# Designing a minibinder for a Bifidobacterium DUF58 domain-containing protein

Target sequence: PSSAKADSLMIRQYEATCRTDTSLTLSVDESDYASREEFEMAVSIHASIGVQCLLQYRPLYVHVGKAHTQPHDAMSFLDATSAIVFQQDFTASLVDGTLQHSANASLYVVTVGSKKTLSRITRMARALPQSARCIVLQADIGMTCSIRRCANCTVITIGKLNDLPLMLGVVP

Starting binder sequence: SKEEAKKKLEEVLKEFEEFVKKAKKELKKEGKGKKARKIREKVKKAFRKYAKKIIKIAKTSNVDVIAAFFKLVALARELLRR

This is the structural model for those sequences.
Amino acid sequence: PSSAKADSLMIRQYEATCRTDTSLTLSVDESDYASREEFEMAVSIHASIGVQCLLQYRPLYVHVGKAHTQPHDAMSFLDATSAIVFQQDFTASLVDGTLQHSANASLYVVTVGSKKTLSRITRMARALPQSARCIVLQADIGMTCSIRRCANCTVITIGKLNDLPLMLGVVP
Amino acid sequence: SKEEAKKKLEEVLKEFEEFVKKAKKELKKEGKGKKARKIREKVKKAFRKYAKKIIKIAKTSNVDVIAAFFKLVALARELLRR
């Protein structure tokens, strides 16, 4: 749940004195996804979370394949997100690229497919400072949505479009 | 009110969905070429227009727009990815 706009002035003053960096990463490895539809759902998950962060005036570092950016507004982020495609010549580890470009983030949000990337993300979570939180959103079309702990990260399985608002409402 | 904002969000999404449906039919008829590129540019312009409307509703009414953007992005990418 997001904060109410009626209280937003006081919240913005508090947040200006408390820095919270968010690292938002999307897997673009074709072999991570069972289908093109699963990839498109993952992109939509990524986009909605990033827009929400930017509308809440939170610093956002974005990692999509070889691209590592810090968008300054929701529209520039959305424009970049509309162009995301699979990257066949991606050689950098998802984990290493994220840590290299946002090692001091307090929150890591990583969106992945249903295939092979999840175990690497849980290993990344173990390498993070204990004060950092890691949330993994796994797009897995047709799977019943769920939330679970795995090492020091929270893994949320999203099986269809409408699961996301429900699951984000219950994330601690 | 938040109920009014949610209703406005539904209206914005319905308008964009109708636009995407029309553009999808036109793309099937045109296939490739200059006309198809122009249709995709129109979809991108509409995407930005409706994204701005959703952002304005969120700022004015302080409502959560994650579900709205989820749907907006999915609809747009259906046509812009090609």

The structures and binding effects described here are computed, so treat them as plausible estimates rather than measurements.

## 1. Lys52Arg and Arg81Asn

How does the starting binder respond to Lys52Arg in helix 2 together with Arg81Asn in helix 3?

Result: Predicted affinity increases, and this design becomes the parent, the best so far and the base for further mutations. Binder Arg52 touches target Met75, as lysine did. Asn81 only grazes the target, giving up arginine's salt bridge to target Glu40 but also its likely repulsion from target Arg36. This design alone cannot apportion the gain.

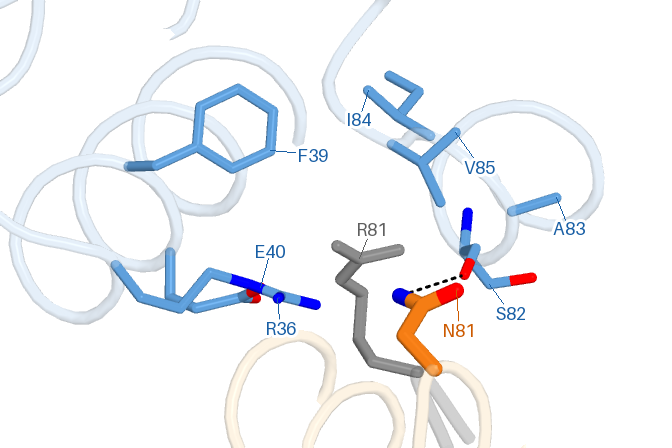
Arg81Asn near target Arg36, Glu40 and Ser82, with the old side chain gray, the new one orange and target residues blue. In every panel, a dashed line is a polar contact in that particular model; the text follows the consensus of the predictions, so the two can differ.

## 2. Phe69Leu

What does Phe69Leu, in the binder's helix 3, do?

Result: It is predicted to be harmless, and the parent stays. Phenylalanine touches target Ser48, Val51 and Leu78, whereas leucine reaches only Val51. A smaller hydrophobic side chain apparently suffices.

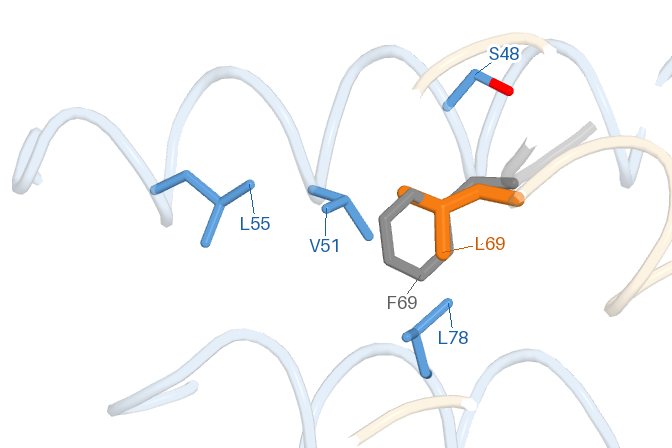
Phe69Leu with target Ser48, Val51 and Leu78.

## 3. Phe69His

How does Phe69His fare at the same position?

Result: The mutation is predicted to be highly damaging and is dropped. The binder has no reliable placement, so histidine's contacts are unknown. Its polar ring may be a poor partner for target Val51 and Leu78.

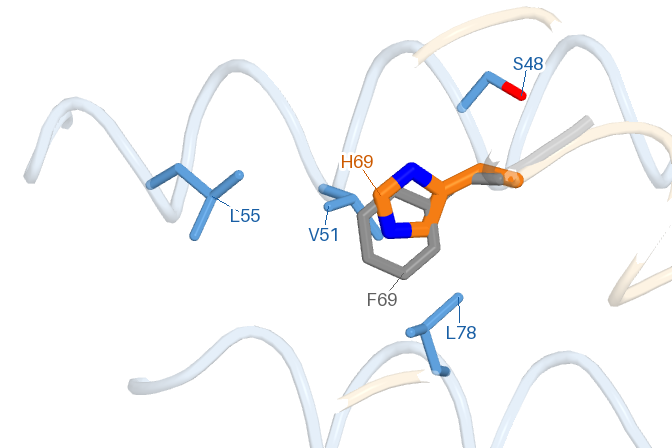
Phe69His with target Ser48, Val51 and Leu78.

## 4. Arg82Ala

What follows from Arg82Ala at the binder's C-terminus?

Result: Predicted affinity is essentially unchanged, so the parent stands. Arginine merely brushes target Arg36 and alanine makes no lasting contact, suggesting that this position contributes little.

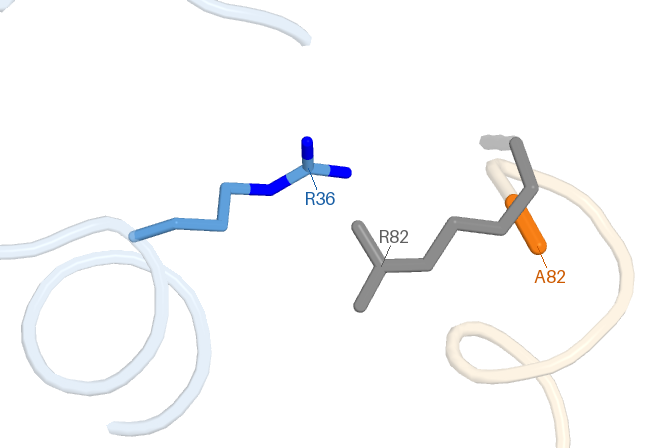
Arg82Ala near target Arg36.

## 5. Phe69Trp and Phe70Gln

What happens with both Phe69Trp and Phe70Gln in helix 3?

Result: The pair is predicted to be tolerated, without displacing the parent. Binder Trp69 keeps phenylalanine's contacts and adds a hydrogen bond to target Gln52. Binder Gln70 loses contact with target Met41, Ile45 and Leu164, but still touches Ser44 and Leu161, hydrogen bonding to the latter's backbone. New polar bonds may offset the lost packing.

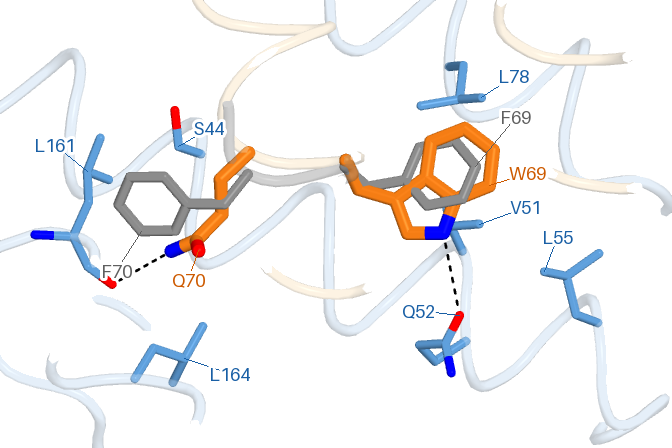
Phe69Trp and Phe70Gln with target Ser44, Gln52, Leu78 and Leu161.

## 6. Arg52Ile and Arg77His

What comes of combining Arg52Ile in helix 2 with Arg77His in helix 3?

Result: Predicted affinity decreases sharply, and both mutations are discarded. In the parent, Arg52 lies against target Met75, while Arg77 forms a salt bridge with target Glu40 and hydrogen bonds to the backbone of target Thr81, Ser82 and Ile84. The new complex is too uncertain to read, and either mutation could be responsible.

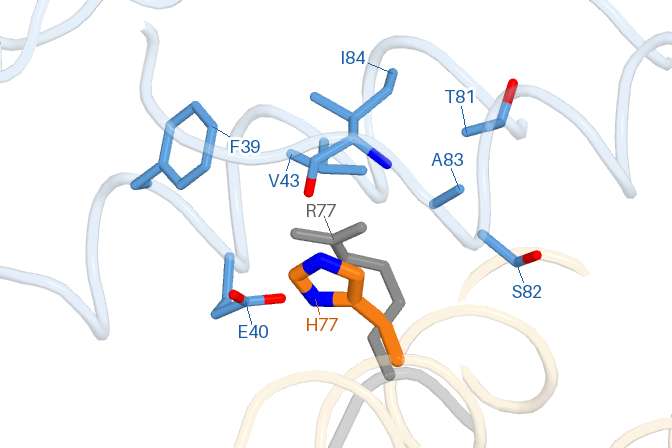
Arg77His, overlaid on the parent's pose, with target Glu40, Thr81, Ser82 and Ile84.

## 7. Arg77Ile

What is the effect of Arg77Ile alone?

Result: It is predicted to be harmless, and the parent is retained. Arginine's salt bridge and hydrogen bonds vanish, and isoleucine instead meets target Leu78, Thr81 and Ser82. The binder sits differently, however, so this does not show that arginine is dispensable in the original arrangement.

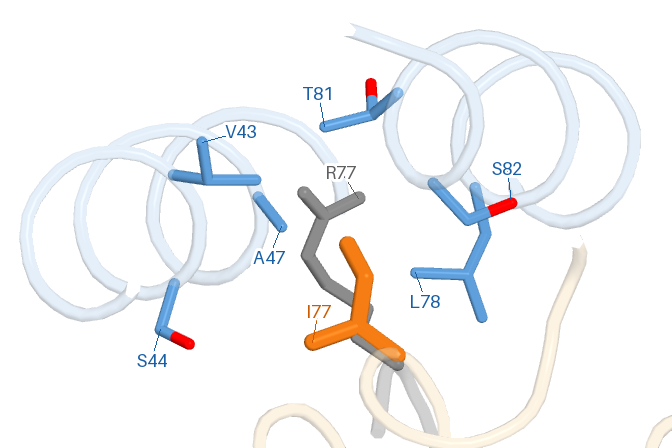
Ile77 from Arg77Ile with target Leu78, Thr81 and Ser82, the parent overlaid on the new pose.

## 8. Ile66Ser

How does Ile66Ser, early in helix 3, affect the design?

Result: This mutation is predicted to be strongly advantageous, giving a new parent. Isoleucine rests against target Gln52, Leu164 and Leu168. Serine instead hydrogen bonds to target Gln52, and a backbone hydrogen bond links it with target Ser48. A small polar residue probably lets the helix settle against these polar partners.

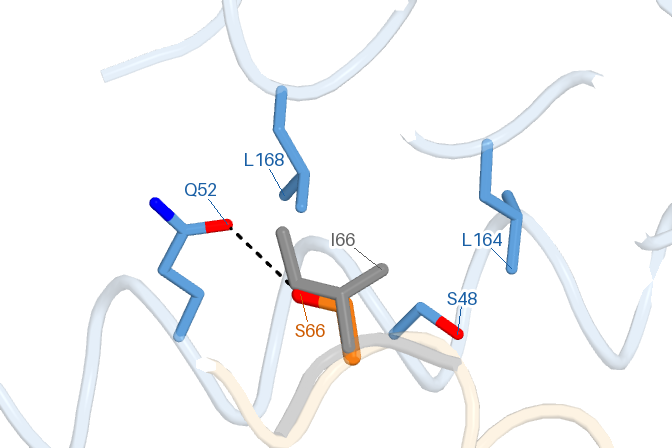
Ile66Ser with target Ser48, Gln52, Leu164 and Leu168.

## 9. Ser66Leu and Phe69Leu

What do Ser66Leu and Phe69Leu do together in helix 3?

Result: They are predicted to be harmful and are not kept. Binder Leu66 touches target Ser48 and Gln52 without serine's hydrogen bonds, and Leu69 keeps target Val51 but loses Leu78. Since Phe69Leu was tolerated in an earlier parent, position 66 is the likelier cause.

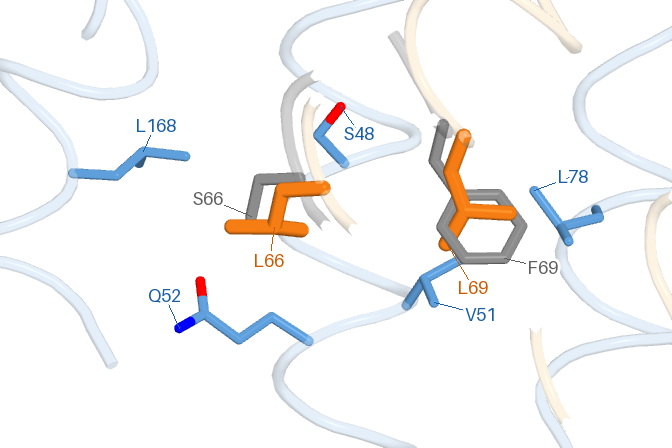
Ser66Leu and Phe69Leu with target Ser48, Val51, Gln52 and Leu78.

## 10. Phe70Leu

How does the binder respond to Phe70Leu in helix 3?

Result: Predicted affinity decreases steeply, so Phe70 stays. Its ring spans target Met41, Ser44, Ile45, Leu161 and Leu164, while leucine reaches only Ser44, Ser48 and Leu164. The backbone hydrogen bond with Ser44 also goes. Leucine seems to underfill the site and, unlike glutamine in design 5, adds no polar bond in return.

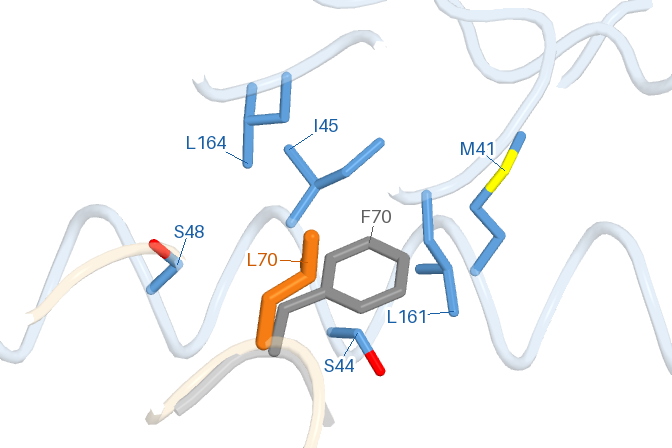
Phe70Leu with target Met41, Ser44, Ile45, Leu161 and Leu164.

## 11. Arg48Glu

What does the charge reversal Arg48Glu do in helix 2?

Result: It is predicted to be damaging, and the parent remains. Glutamate still touches target Met75 but loses the salt bridge to target Asp79, which it would be expected to repel. The binder shifts and its Lys44 pairs with Asp79 instead, while its Ala51 and Arg52 leave Met75.

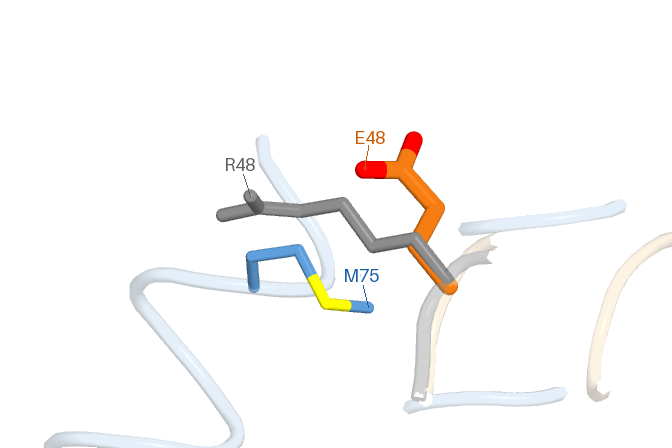
Glu48 from Arg48Glu with target Met75, the parent overlaid on the new pose.

## 12. Phe70Tyr

What happens when Phe70Tyr adds a hydroxyl to this helix 3 ring?

Result: The mutation is predicted to be harmful and is set aside. Tyrosine keeps target Ser44, Leu161 and Leu164, but loses Met41, Ile45 and the backbone hydrogen bond with Ser44. The hydroxyl may stop the ring from seating as deeply.

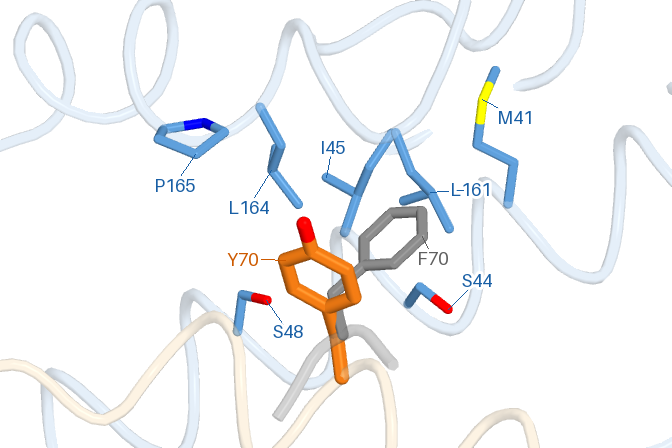
Phe70Tyr with target Met41, Ser44, Ile45, Leu161 and Leu164.

## 13. Asn81Arg

What follows when Asn81Arg restores the starting residue late in helix 3?

Result: Predicted affinity decreases, so Asn81 stays. In this parent, asparagine hydrogen bonds to the backbone of target Ser82. Arginine trades that for a salt bridge with target Glu40 and a positive charge close to target Arg36, apparently a poor exchange. This supports a role for Arg81Asn in design 1.

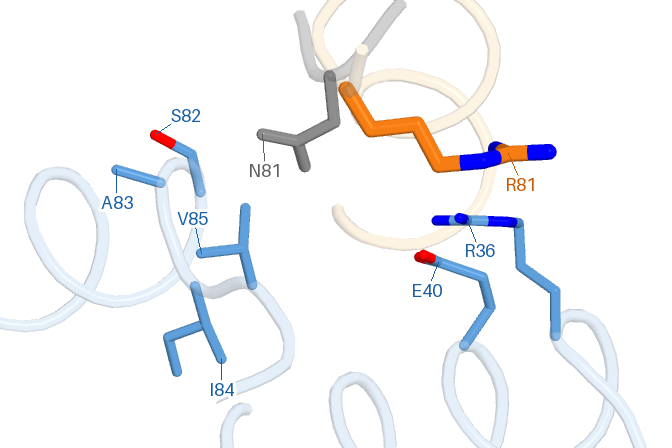
Asn81Arg with target Arg36, Glu40 and Ser82.

## 14. Ile55Leu

How does Ile55Leu, in the binder's helix 2, fare?

Result: It is predicted to be helpful, and the design becomes the parent. Leucine keeps isoleucine's contacts with target Leu55 and Met75 and adds target Ala74. Branching farther from the backbone probably fits this hydrophobic patch better.

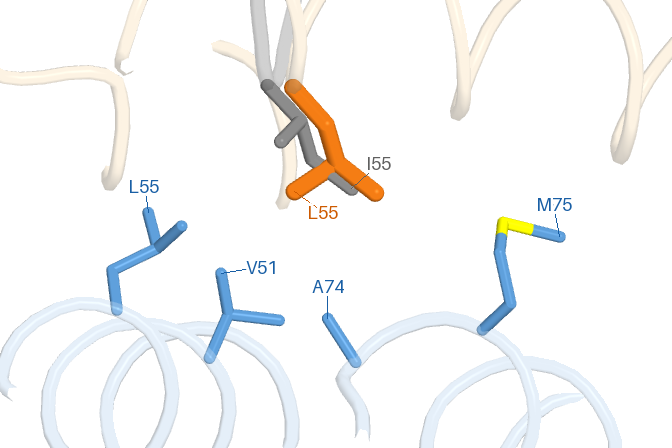
Ile55Leu with target Leu55, Ala74 and Met75.

## 15. Arg52Met and Leu55Met

What is the effect of Arg52Met with Leu55Met in helix 2?

Result: Together they are predicted to be severely damaging, and neither is kept. Binder Met52 has no stable contact, and binder Met55 leaves the hydrophobic patch for target Gln56, so both lose target Met75. The binder shifts, breaking its Ser66 backbone hydrogen bond with target Ser48. The two mutations' effects cannot be separated.

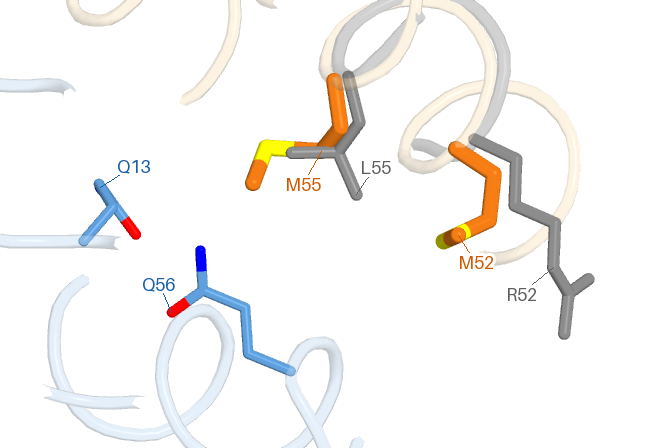
Arg52Met and Leu55Met with target Gln13 and Gln56, the parent overlaid on the new pose.

## 16. Ala67Lys

What does Ala67Lys do in helix 3?

Result: Predicted affinity decreases, leaving the parent in place. Alanine only skims target Leu164, whereas lysine touches target Leu161 and hydrogen bonds to target Asn162. These added contacts do not explain the decline.

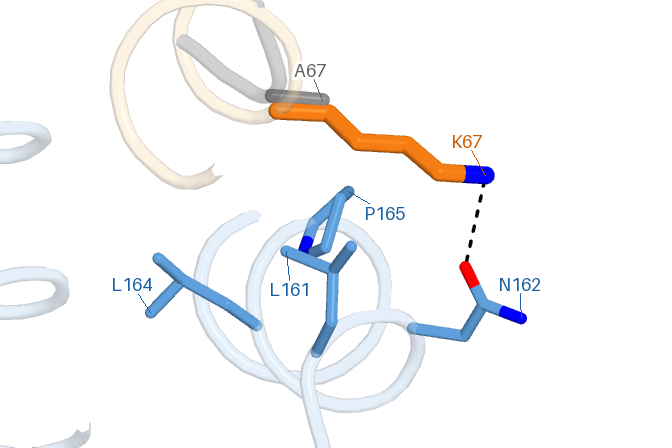
Ala67Lys with target Leu161, Asn162 and Leu164.

## 17. Phe47Tyr and Phe69Ile

How do Phe47Tyr in helix 2 and Phe69Ile in helix 3 fare together?

Result: The pair is predicted to be advantageous and is carried forward. Binder Tyr47 still touches target Leu78 and Ser82, and adds a hydrogen bond to the Leu78 backbone. Binder Ile69 keeps target Val51 and Leu78 and gains Ala47. Elsewhere, binder Lys59 now meets target Leu55. Either mutation, or both, could account for the gain.

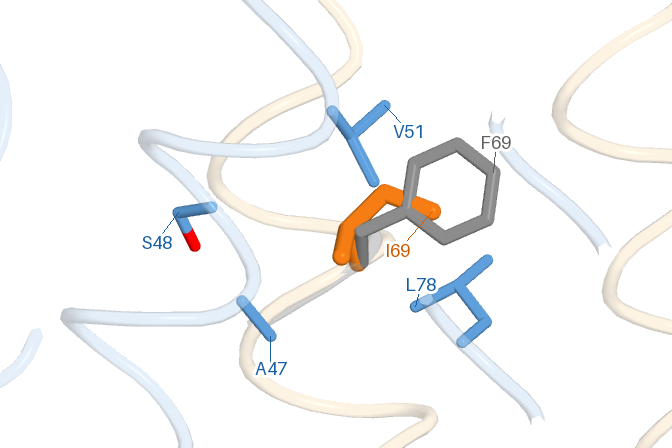
Phe69Ile with target Ala47, Ser48, Val51 and Leu78.

## What this target wants from a binder

Design 17 is the best overall, with a confidently modelled interface and much higher predicted affinity than the start. It carries Phe47Tyr, Lys52Arg, Ile55Leu, Ile66Ser, Phe69Ile and Arg81Asn.

Final binder sequence: SKEEAKKKLEEVLKEFEEFVKKAKKELKKEGKGKKARKIREKVKKAYRKYARKILKIAKTSNVDVSAAIFKLVALARELLNR

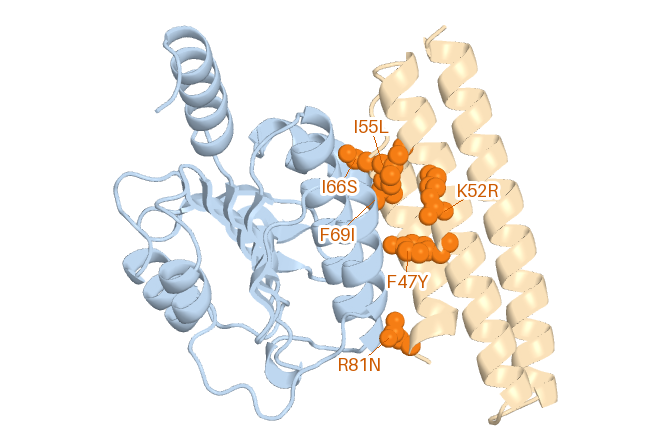
The final complex, with the target pale blue, the binder pale orange and side chains that differ from the start as orange spheres.

On binder helix 2, the predictions favor an aromatic residue at 47 against target Leu78, a positive charge at 48 facing target Asp79, and leucine at 55 beside target Ala74 and Met75. Arg52 also covers Met75, though it was never changed alone.

On helix 3, they favor a small polar serine at 66 by target Ser48, a hydrophobic residue at 69 against target Val51 and Leu78, and phenylalanine at 70 among target Met41, Ile45, Leu161 and Leu164. Arg77 ties target Glu40 and the nearby backbone to the binder, although isoleucine is tolerated in another pose. Neutral asparagine suits position 81.

The predictions argue against glutamate at binder position 48, bulky hydrophobic residues at 66, lysine at 67, histidine at 69, leucine or tyrosine at 70, and arginine at 81, where it approaches target Arg36.